# Designing a nanobody against a GIY-YIG nuclease family protein

The target is a GIY-YIG nuclease family protein from Nevskiaceae, possibly a single domain of it.

Target sequence: MPDSPAPAPWYVYMLECTGDLLYTGVTPDVAQRFEKHRSGRGAAFTRINPPLRVLAALACENRSAALKAEAALKKRRRPAKLAWVRENPWPT

The site combines a helical patch (Ala44, Phe45, Arg47, Ile48), a strand (Leu21 to Thr24) and the basic side chains Arg33, Lys74 and Lys81.

Starting nanobody: QVQLQESGGGLVQAGGSLRLSCAASGHTFSKYYMGWFRQAPGKEREFVGAINRKGDRTSYADSVKDRFTISRDNAKNTVYLEMNNLKPEDTAVYYCAAFDVKGLSDDPEDSVAYWGQGTQVTVSS

Predicted complex (target, then binder):
Amino acid sequence: MPDSPAPAPWYVYMLECTGDLLYTGVTPDVAQRFEKHRSGRGAAFTRINPPLRVLAALACENRSAALKAEAALKKRRRPAKLAWVRENPWPT
Amino acid sequence: QVQLQESGGGLVQAGGSLRLSCAASGHTFSKYYMGWFRQAPGKEREFVGAINRKGDRTSYADSVKDRFTISRDNAKNTVYLEMNNLKPEDTAVYYCAAFDVKGLSDDPEDSVAYWGQGTQVTVSS
């Protein structure tokens, strides 16, 4: 019998940042990652344009699936990114 | 369209300082974030730092933080990299970059719209 929990899902997520900018990333823990960005320890551009809030997140089966989803999402133009946000609210 | 030309590279002794300049041609310089990457021999190109449109917010790679400073002069269409306390591991070709920040992600290179030609910096021991 499995005595260990199933692996936690990975999330693809989107932030609203200052300057009316959208930021896309992946993480196993959206709240923890948001806090890292907010404290200036997350990423190069979130140090320049601090995050305001988490707009959306989607649970993925594993890290590889989340990375694939992120790659597709970050290529979308802004209206399509915002449509994805409406489809994937966080918290649900 | 933007063309970028770096200058100021050269040979410097460890502990020394060097200032790189990147002149942009084009009337839309002020709409781009600007920044610097570097590529040491046999290594992948790595992000050094970036500066926003106004020049009031910057971000640096951990390896150069507190030693390097990026600034810009929008009236002169120029971005600068001031490098202090240089180390042999800073030896690389340094590239100026203009970022089109319509969307952001963890990898700053994904946002580069224009690259400079590169200027060599060599730090001797």

Numbering runs sequentially along each chain, without an antibody scheme. The binder's CDR2 initially lies against the helical patch, while CDR3 meets Phe45 and the strand. All structures and outcomes here come from computation, with no laboratory measurement.

## Trial 1: S105R

S105R is predicted to be harmful. In CDR3, Ser105 only grazes the target, whereas arginine forms a salt bridge with target Glu70 and a backbone hydrogen bond to Tyr23. However, it also brings positive charge close to target Lys74, which loses its salt bridge to binder Asp110, and binder Leu104 loses its contacts with target Leu21 and Leu22. These costs probably outweigh the new bonds.

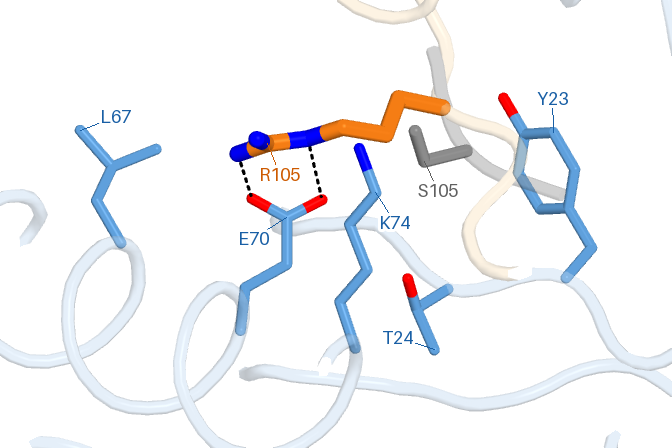
S105R beside target Tyr23, Glu70 and Lys74, with the old side chain gray, the new one orange and target residues blue. Dashes in these pictures mark polar contacts in a single prediction; the text follows the consensus of the predictions, so the two can differ.

## Trial 2: R57S + S59K + L104R

R57S + S59K + L104R badly underperforms the starting design in silico. No reliable binding geometry emerges. Originally, binder Arg57 and Ser59 hydrogen-bond to the backbone of the helical patch, and Leu104 rests against target Leu21, Tyr23 and Phase45's ring. Shortening Arg57 or putting charge against these largely nonpolar surfaces could each be responsible.

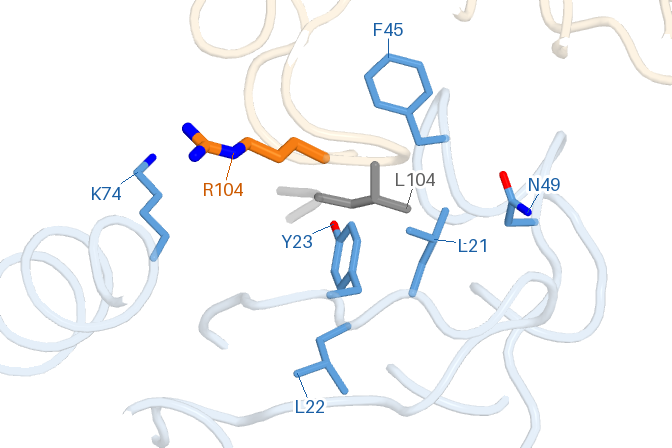
L104R near target Leu21, Tyr23 and Phe45, with the variant laid onto the earlier pose.

## Trial 3: R57L + P108V + D110Y

R57L + P108V + D110Y is predicted to be damaging. Binder Leu57 still touches target Ile48, but gives up arginine's contact with Pro50 and its hydrogen bonds to the Arg47 and Ile48 backbone. In CDR3, Val108 meets target Phe45 as proline does, while Tyr110 rests against Lys74 without aspartate's salt bridge. The lost polar bonds are a plausible cause.

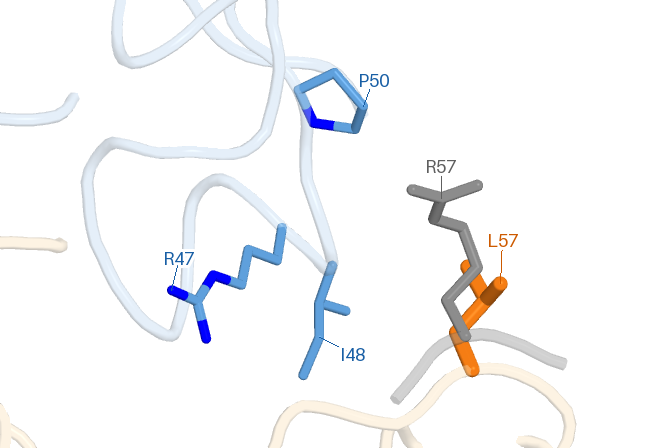
R57L beside target Arg47, Ile48 and Pro50.

## Trial 4: N52L + R57K + P108D

For N52L + R57K + P108D, the prediction is severe harm. The complex cannot be placed with confidence. Binder Asn52 has only marginal contact with target Ile48, so suspicion falls more on the other changes: lysine lacks the branched hydrogen-bonding group of Arg57, and aspartate puts charge where Pro108 meets target Phe45.

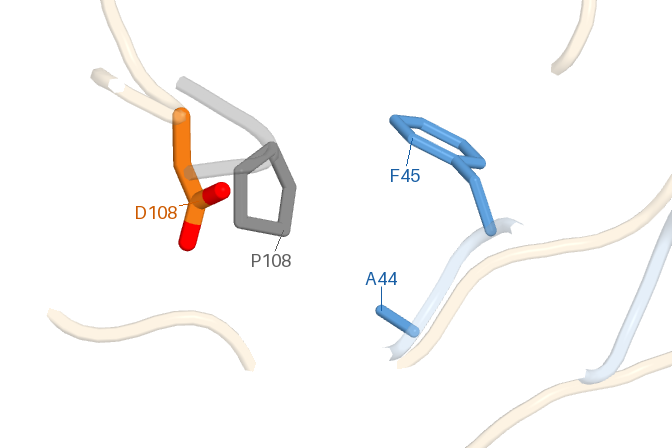
P108D near target Ala44 and Phe45, with the variant superimposed on the earlier pose.

## Trial 5: A50T

A50T underperforms in silico. In CDR2, threonine reaches target Phe45 and Ile48, which alanine only brushes, and binder Lys102 and Ser105 gain hydrogen bonds to target Lys81 and Lys74. Yet binder Leu104 loses its contacts with target Leu21, Leu22 and Tyr23. The loosened hold on the strand may be the greater effect, and a hydroxyl may suit the nonpolar patch poorly.

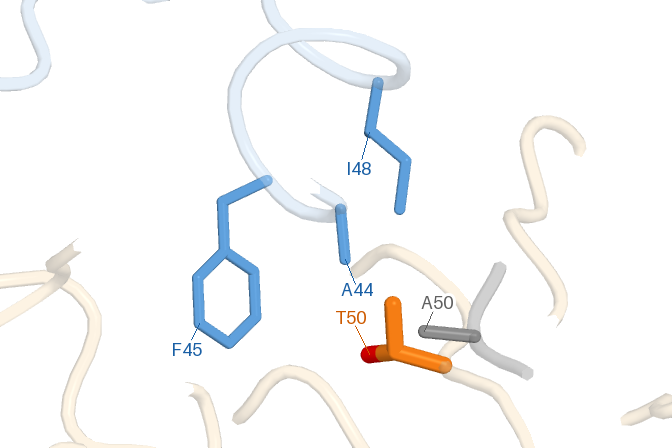
A50T facing target Ala44, Phe45 and Ile48.

## Trial 6: S105H + S111R

S105H + S111R is predicted to be highly damaging. Binder His105 improves on serine's slight contact by packing against and hydrogen-bonding to target Lys74. Further along CDR3, Ser111 sits against target Phe45, but Arg111 finds no lasting partner. That loss is the likelier cause, although the pair cannot be separated.

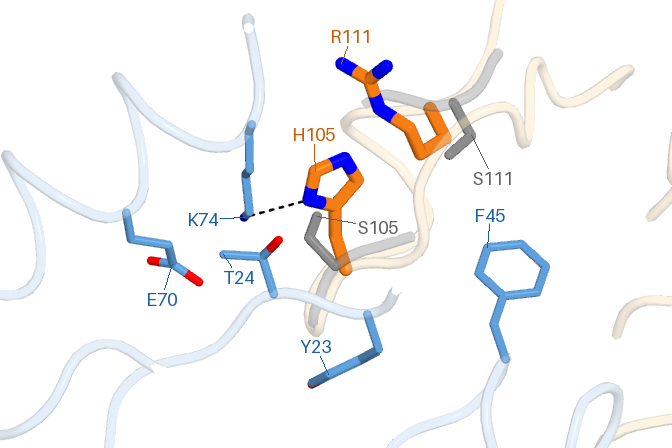
S105H and S111R with target Phe45, Glu70 and Lys74.

## Trial 7: L104M + S105Y

L104M + S105Y outperforms the starting design in silico and becomes the running best. Binder Met104 keeps leucine's packing and its backbone hydrogen bonds to target Leu22 and Thr24, while also reaching Cys17 and Asn49. Binder Tyr105 lies against target Thr24 and Lys74 and hydrogen-bonds to Lys81, and binder Val101 now meets target Leu21.

Flexible methionine plausibly fills its pocket more fully, while tyrosine can cover a lysine's hydrocarbon stem without adding positive charge. Neither can be credited alone.

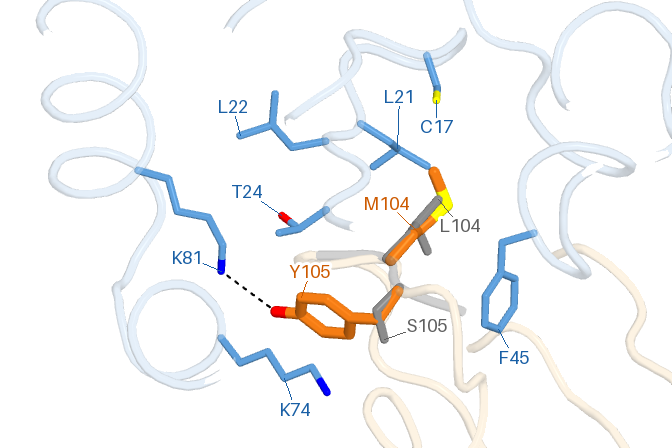
L104M and S105Y among target Cys17, Leu21, Thr24, Phe45, Lys74 and Lys81.

## Trial 8: F99I

F99I is predicted to be tolerated, with no clear gain. In CDR3, isoleucine contacts target Phe45 just as phenylalanine does, although binder Val101 loses touch with that ring. An aromatic side chain seems unnecessary here. The running best keeps Phe99.

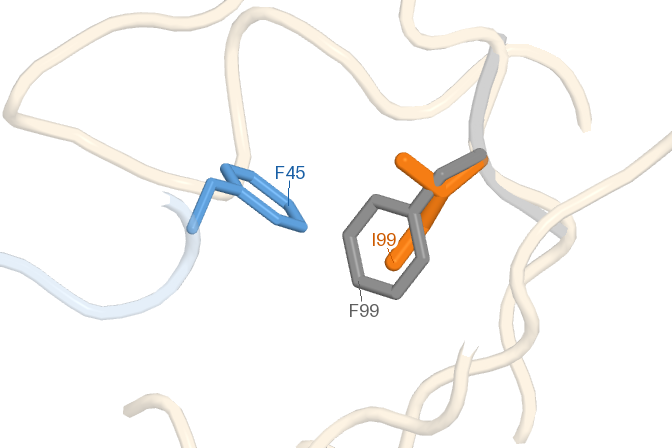
F99I beside target Phe45.

## Trial 9: M104D

M104D is predicted to be very harmful. Binder Met104 nestles among target Cys17, Leu21, Tyr23 and Phe45, but with aspartate no dependable complex appears. Burying a carboxylate means stripping away its water, a cost this largely hydrophobic pocket probably cannot repay.

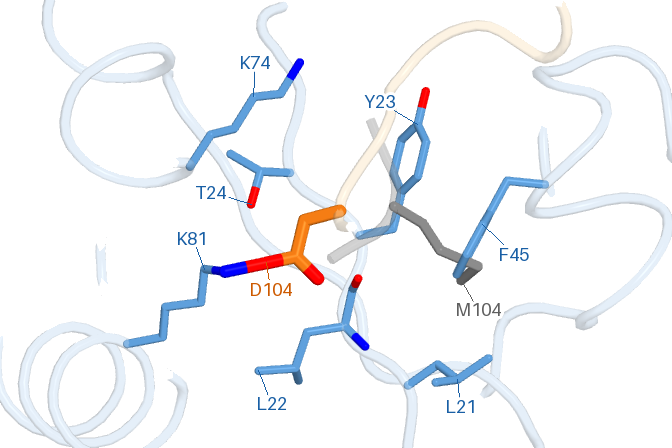
M104D with target Leu21, Leu22, Tyr23, Thr24 and Phe45.

## Trial 10: Y33G + A50V + S111L

Y33G + A50V + S111L falls far short of the running best in silico. Its placement on the target is uncertain. Glycine removes the CDR1 side chain that covers target Phe45 and Ile48 and hydrogen-bonds to Asn49. Valine and leucine add bulk at binder positions bordering Phe45, so either a cavity or crowding could be at work.

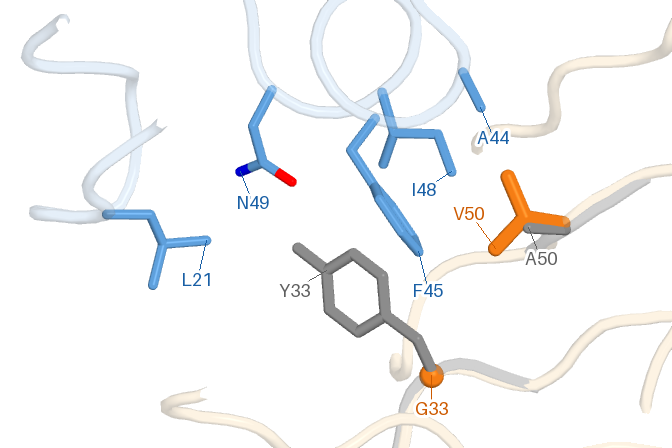
Y33G and A50V near target Phe45, Ile48 and Asn49, with the variant laid onto the earlier pose.

## Trial 11: M104D + Y105S + D107N

M104D + Y105S + D107N is predicted to be severely damaging. Again no convincing arrangement results. Serine removes the ring that meets target Thr24, Lys74 and Lys81, while binder Asp107 has no persistent contact to lose. Since M104D alone has a similar effect, little can be learned about the other two.

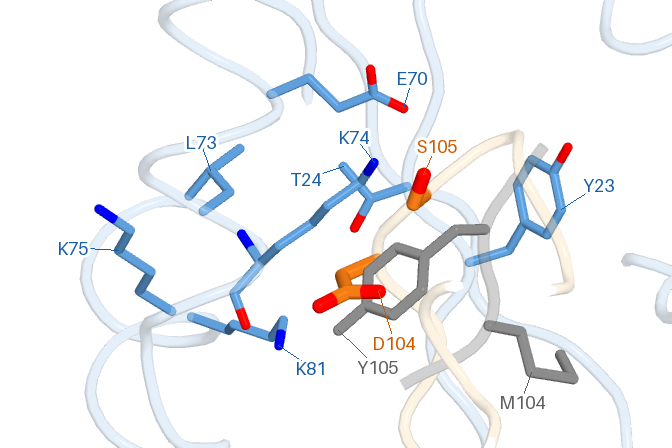
M104D and Y105S near target Tyr23, Thr24, Lys74 and Lys81, with the variant superimposed on the earlier pose.

## Trial 12: A50L + S59T + K102G

A50L + S59T + K102G is predicted to be advantageous, and all three substitutions join the running best. Binder Leu50 packs against target Phe45 and Ile48, which alanine scarcely reaches. Binder Thr59 keeps serine's packing on target Ala44, Arg47 and Ile48, but not its hydrogen bond to Ala44. Binder position 102 makes no steady contact before or after.

Elsewhere, binder Met104 gains packing on target Leu22, while some contacts with the helical patch disappear, including binder Tyr60's backbone bond to Arg47. Leucine may suit by filling nonpolar space without the strand disruption seen with A50T, but its share of the gain is unknown.

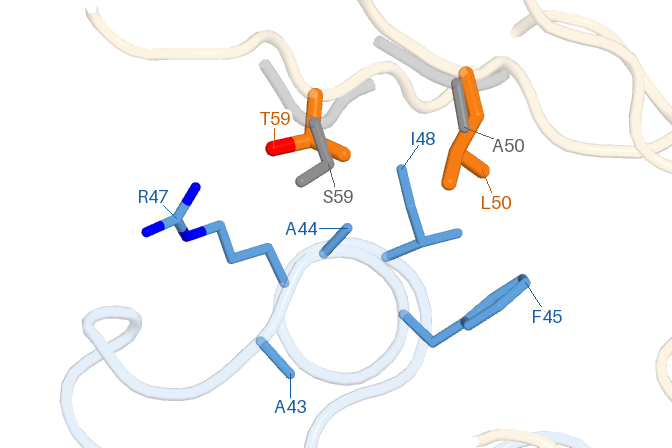
S59T and A50L against target Ala44, Phe45, Arg47 and Ile48.

## Trial 13: T59Y

T59Y strongly underperforms the running best in silico. Tyrosine touches the same target residues as threonine: Ala44, Arg47 and Ile48. However, binder Val101 loses target Phe45, and binder Met104 loses Leu22 and Asn49. The large ring in CDR2 may shift the nanobody enough to unsettle CDR3.

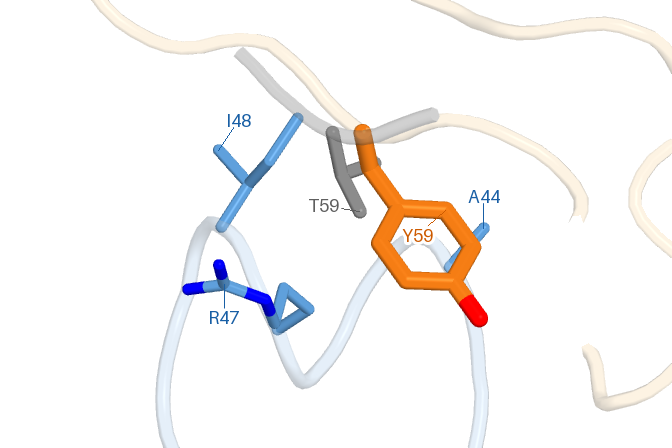
T59Y beside target Ala44, Arg47 and Ile48.

## Trial 14: G103L + S111H

The prediction for G103L + S111H is heavy damage. Binder Gly103 only skims target Leu22, whereas leucine spreads across Leu22, Tyr23, Thr24, Lys74 and Lys81. Binder His111 retains serine's contact with target Phe45, and binder Tyr105 loses its hydrogen bond to target Lys81. The contacts hardly explain so large a drop; strain from replacing glycine or crowding at position 111 may contribute.

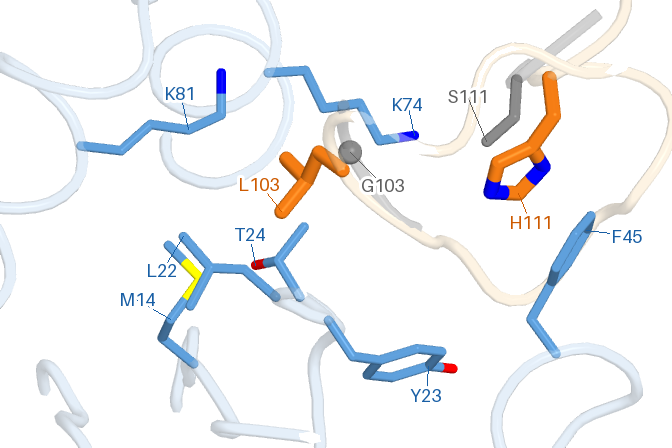
G103L and S111H with target Leu22, Thr24, Phe45, Lys74 and Lys81.

## Trial 15: F99I

This time F99I is predicted to be helpful, and it enters the running best. Isoleucine again preserves the contact with target Phe45. Binder Leu50 gains target Ala44, and binder Pro108 packs on Phe45, while binder Tyr33 leaves that ring. The substitutions from trial 12 are now present, so the smaller side chain may give Leu50 room to settle. A neutral substitution can evidently become useful in a new background.

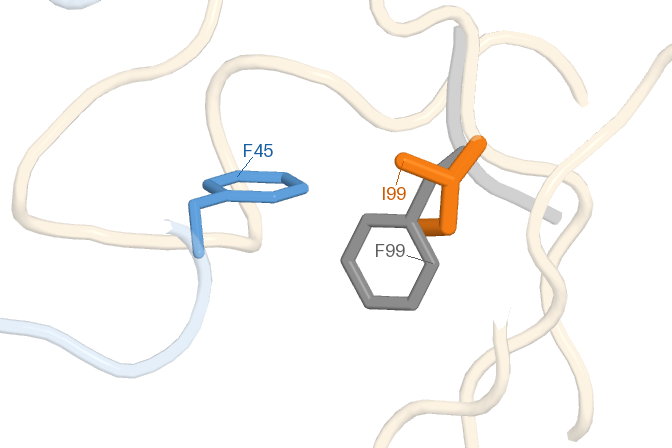
F99I next to target Phe45.

## Trial 16: S111P

S111P is predicted to be very damaging. Proline loses serine's contact with target Phe45. Binder Pro108 also leaves that ring, binder Met104 loses target Asn49, and binder Arg57 loses its bond to the target Arg47 backbone. Proline's constrained backbone and missing amide hydrogen probably reshape CDR3.

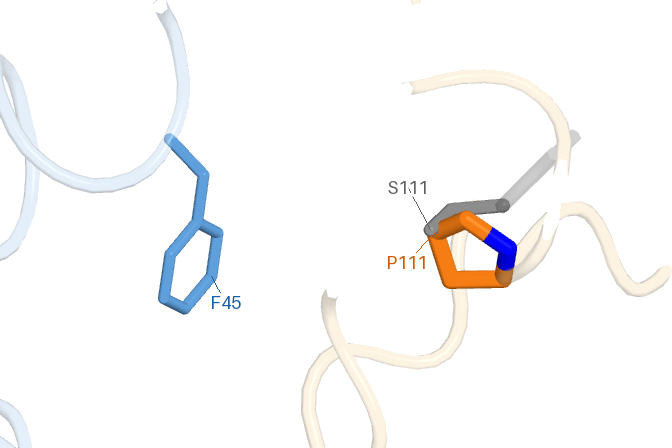
S111P beside target Phe45.

## What the target wants from a binder

The best design comes from trial 15 and carries A50L + S59T + F99I + K102G + L104M + S105Y. It far outperforms the start in silico, with a confidently predicted interface.

Final sequence: QVQLQESGGGLVQAGGSLRLSCAASGHTFSKYYMGWFRQAPGKEREFVGLINRKGDRTTYADSVKDRFTISRDNAKNTVYLEMNNLKPEDTAVYYCAAIDVGGMYDDPEDSVAYWGQGTQVTVSS

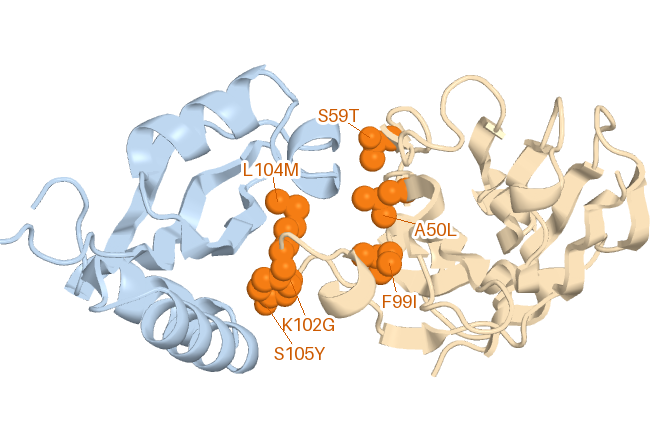
The final complex, with the target pale blue, the binder pale orange and the side chains that differ from the start as orange spheres.

The predictions favor a mostly nonpolar enclosure around target Phe45, formed by binder Leu50, Ile99, Val101, Met104 and Pro108. Position 104 calls for a hydrophobic side chain in the adjoining pocket, with its backbone paired to target Leu22 and Thr24. Small side chains seem to suit binder positions 59 and 111: threonine or serine at 59, and serine at 111, where every replacement belongs to a much poorer variant, though only proline is tested alone.

Around this core, the favored design uses polar partners. Binder Tyr33 hydrogen-bonds to target Asn49, Arg57 to the backbone of target Arg47 and Ile48, and Tyr105 to target Lys81. Binder Asp106 and Asp110 form salt bridges with target Arg33 and Lys74, respectively.

The predictions argue against charge at binder position 104, arginine at 105, threonine at 50, a bulky ring at 59 and proline at 111. New local contacts appear to be of little use when they loosen CDR3's hold on the target's strand or on Phe45.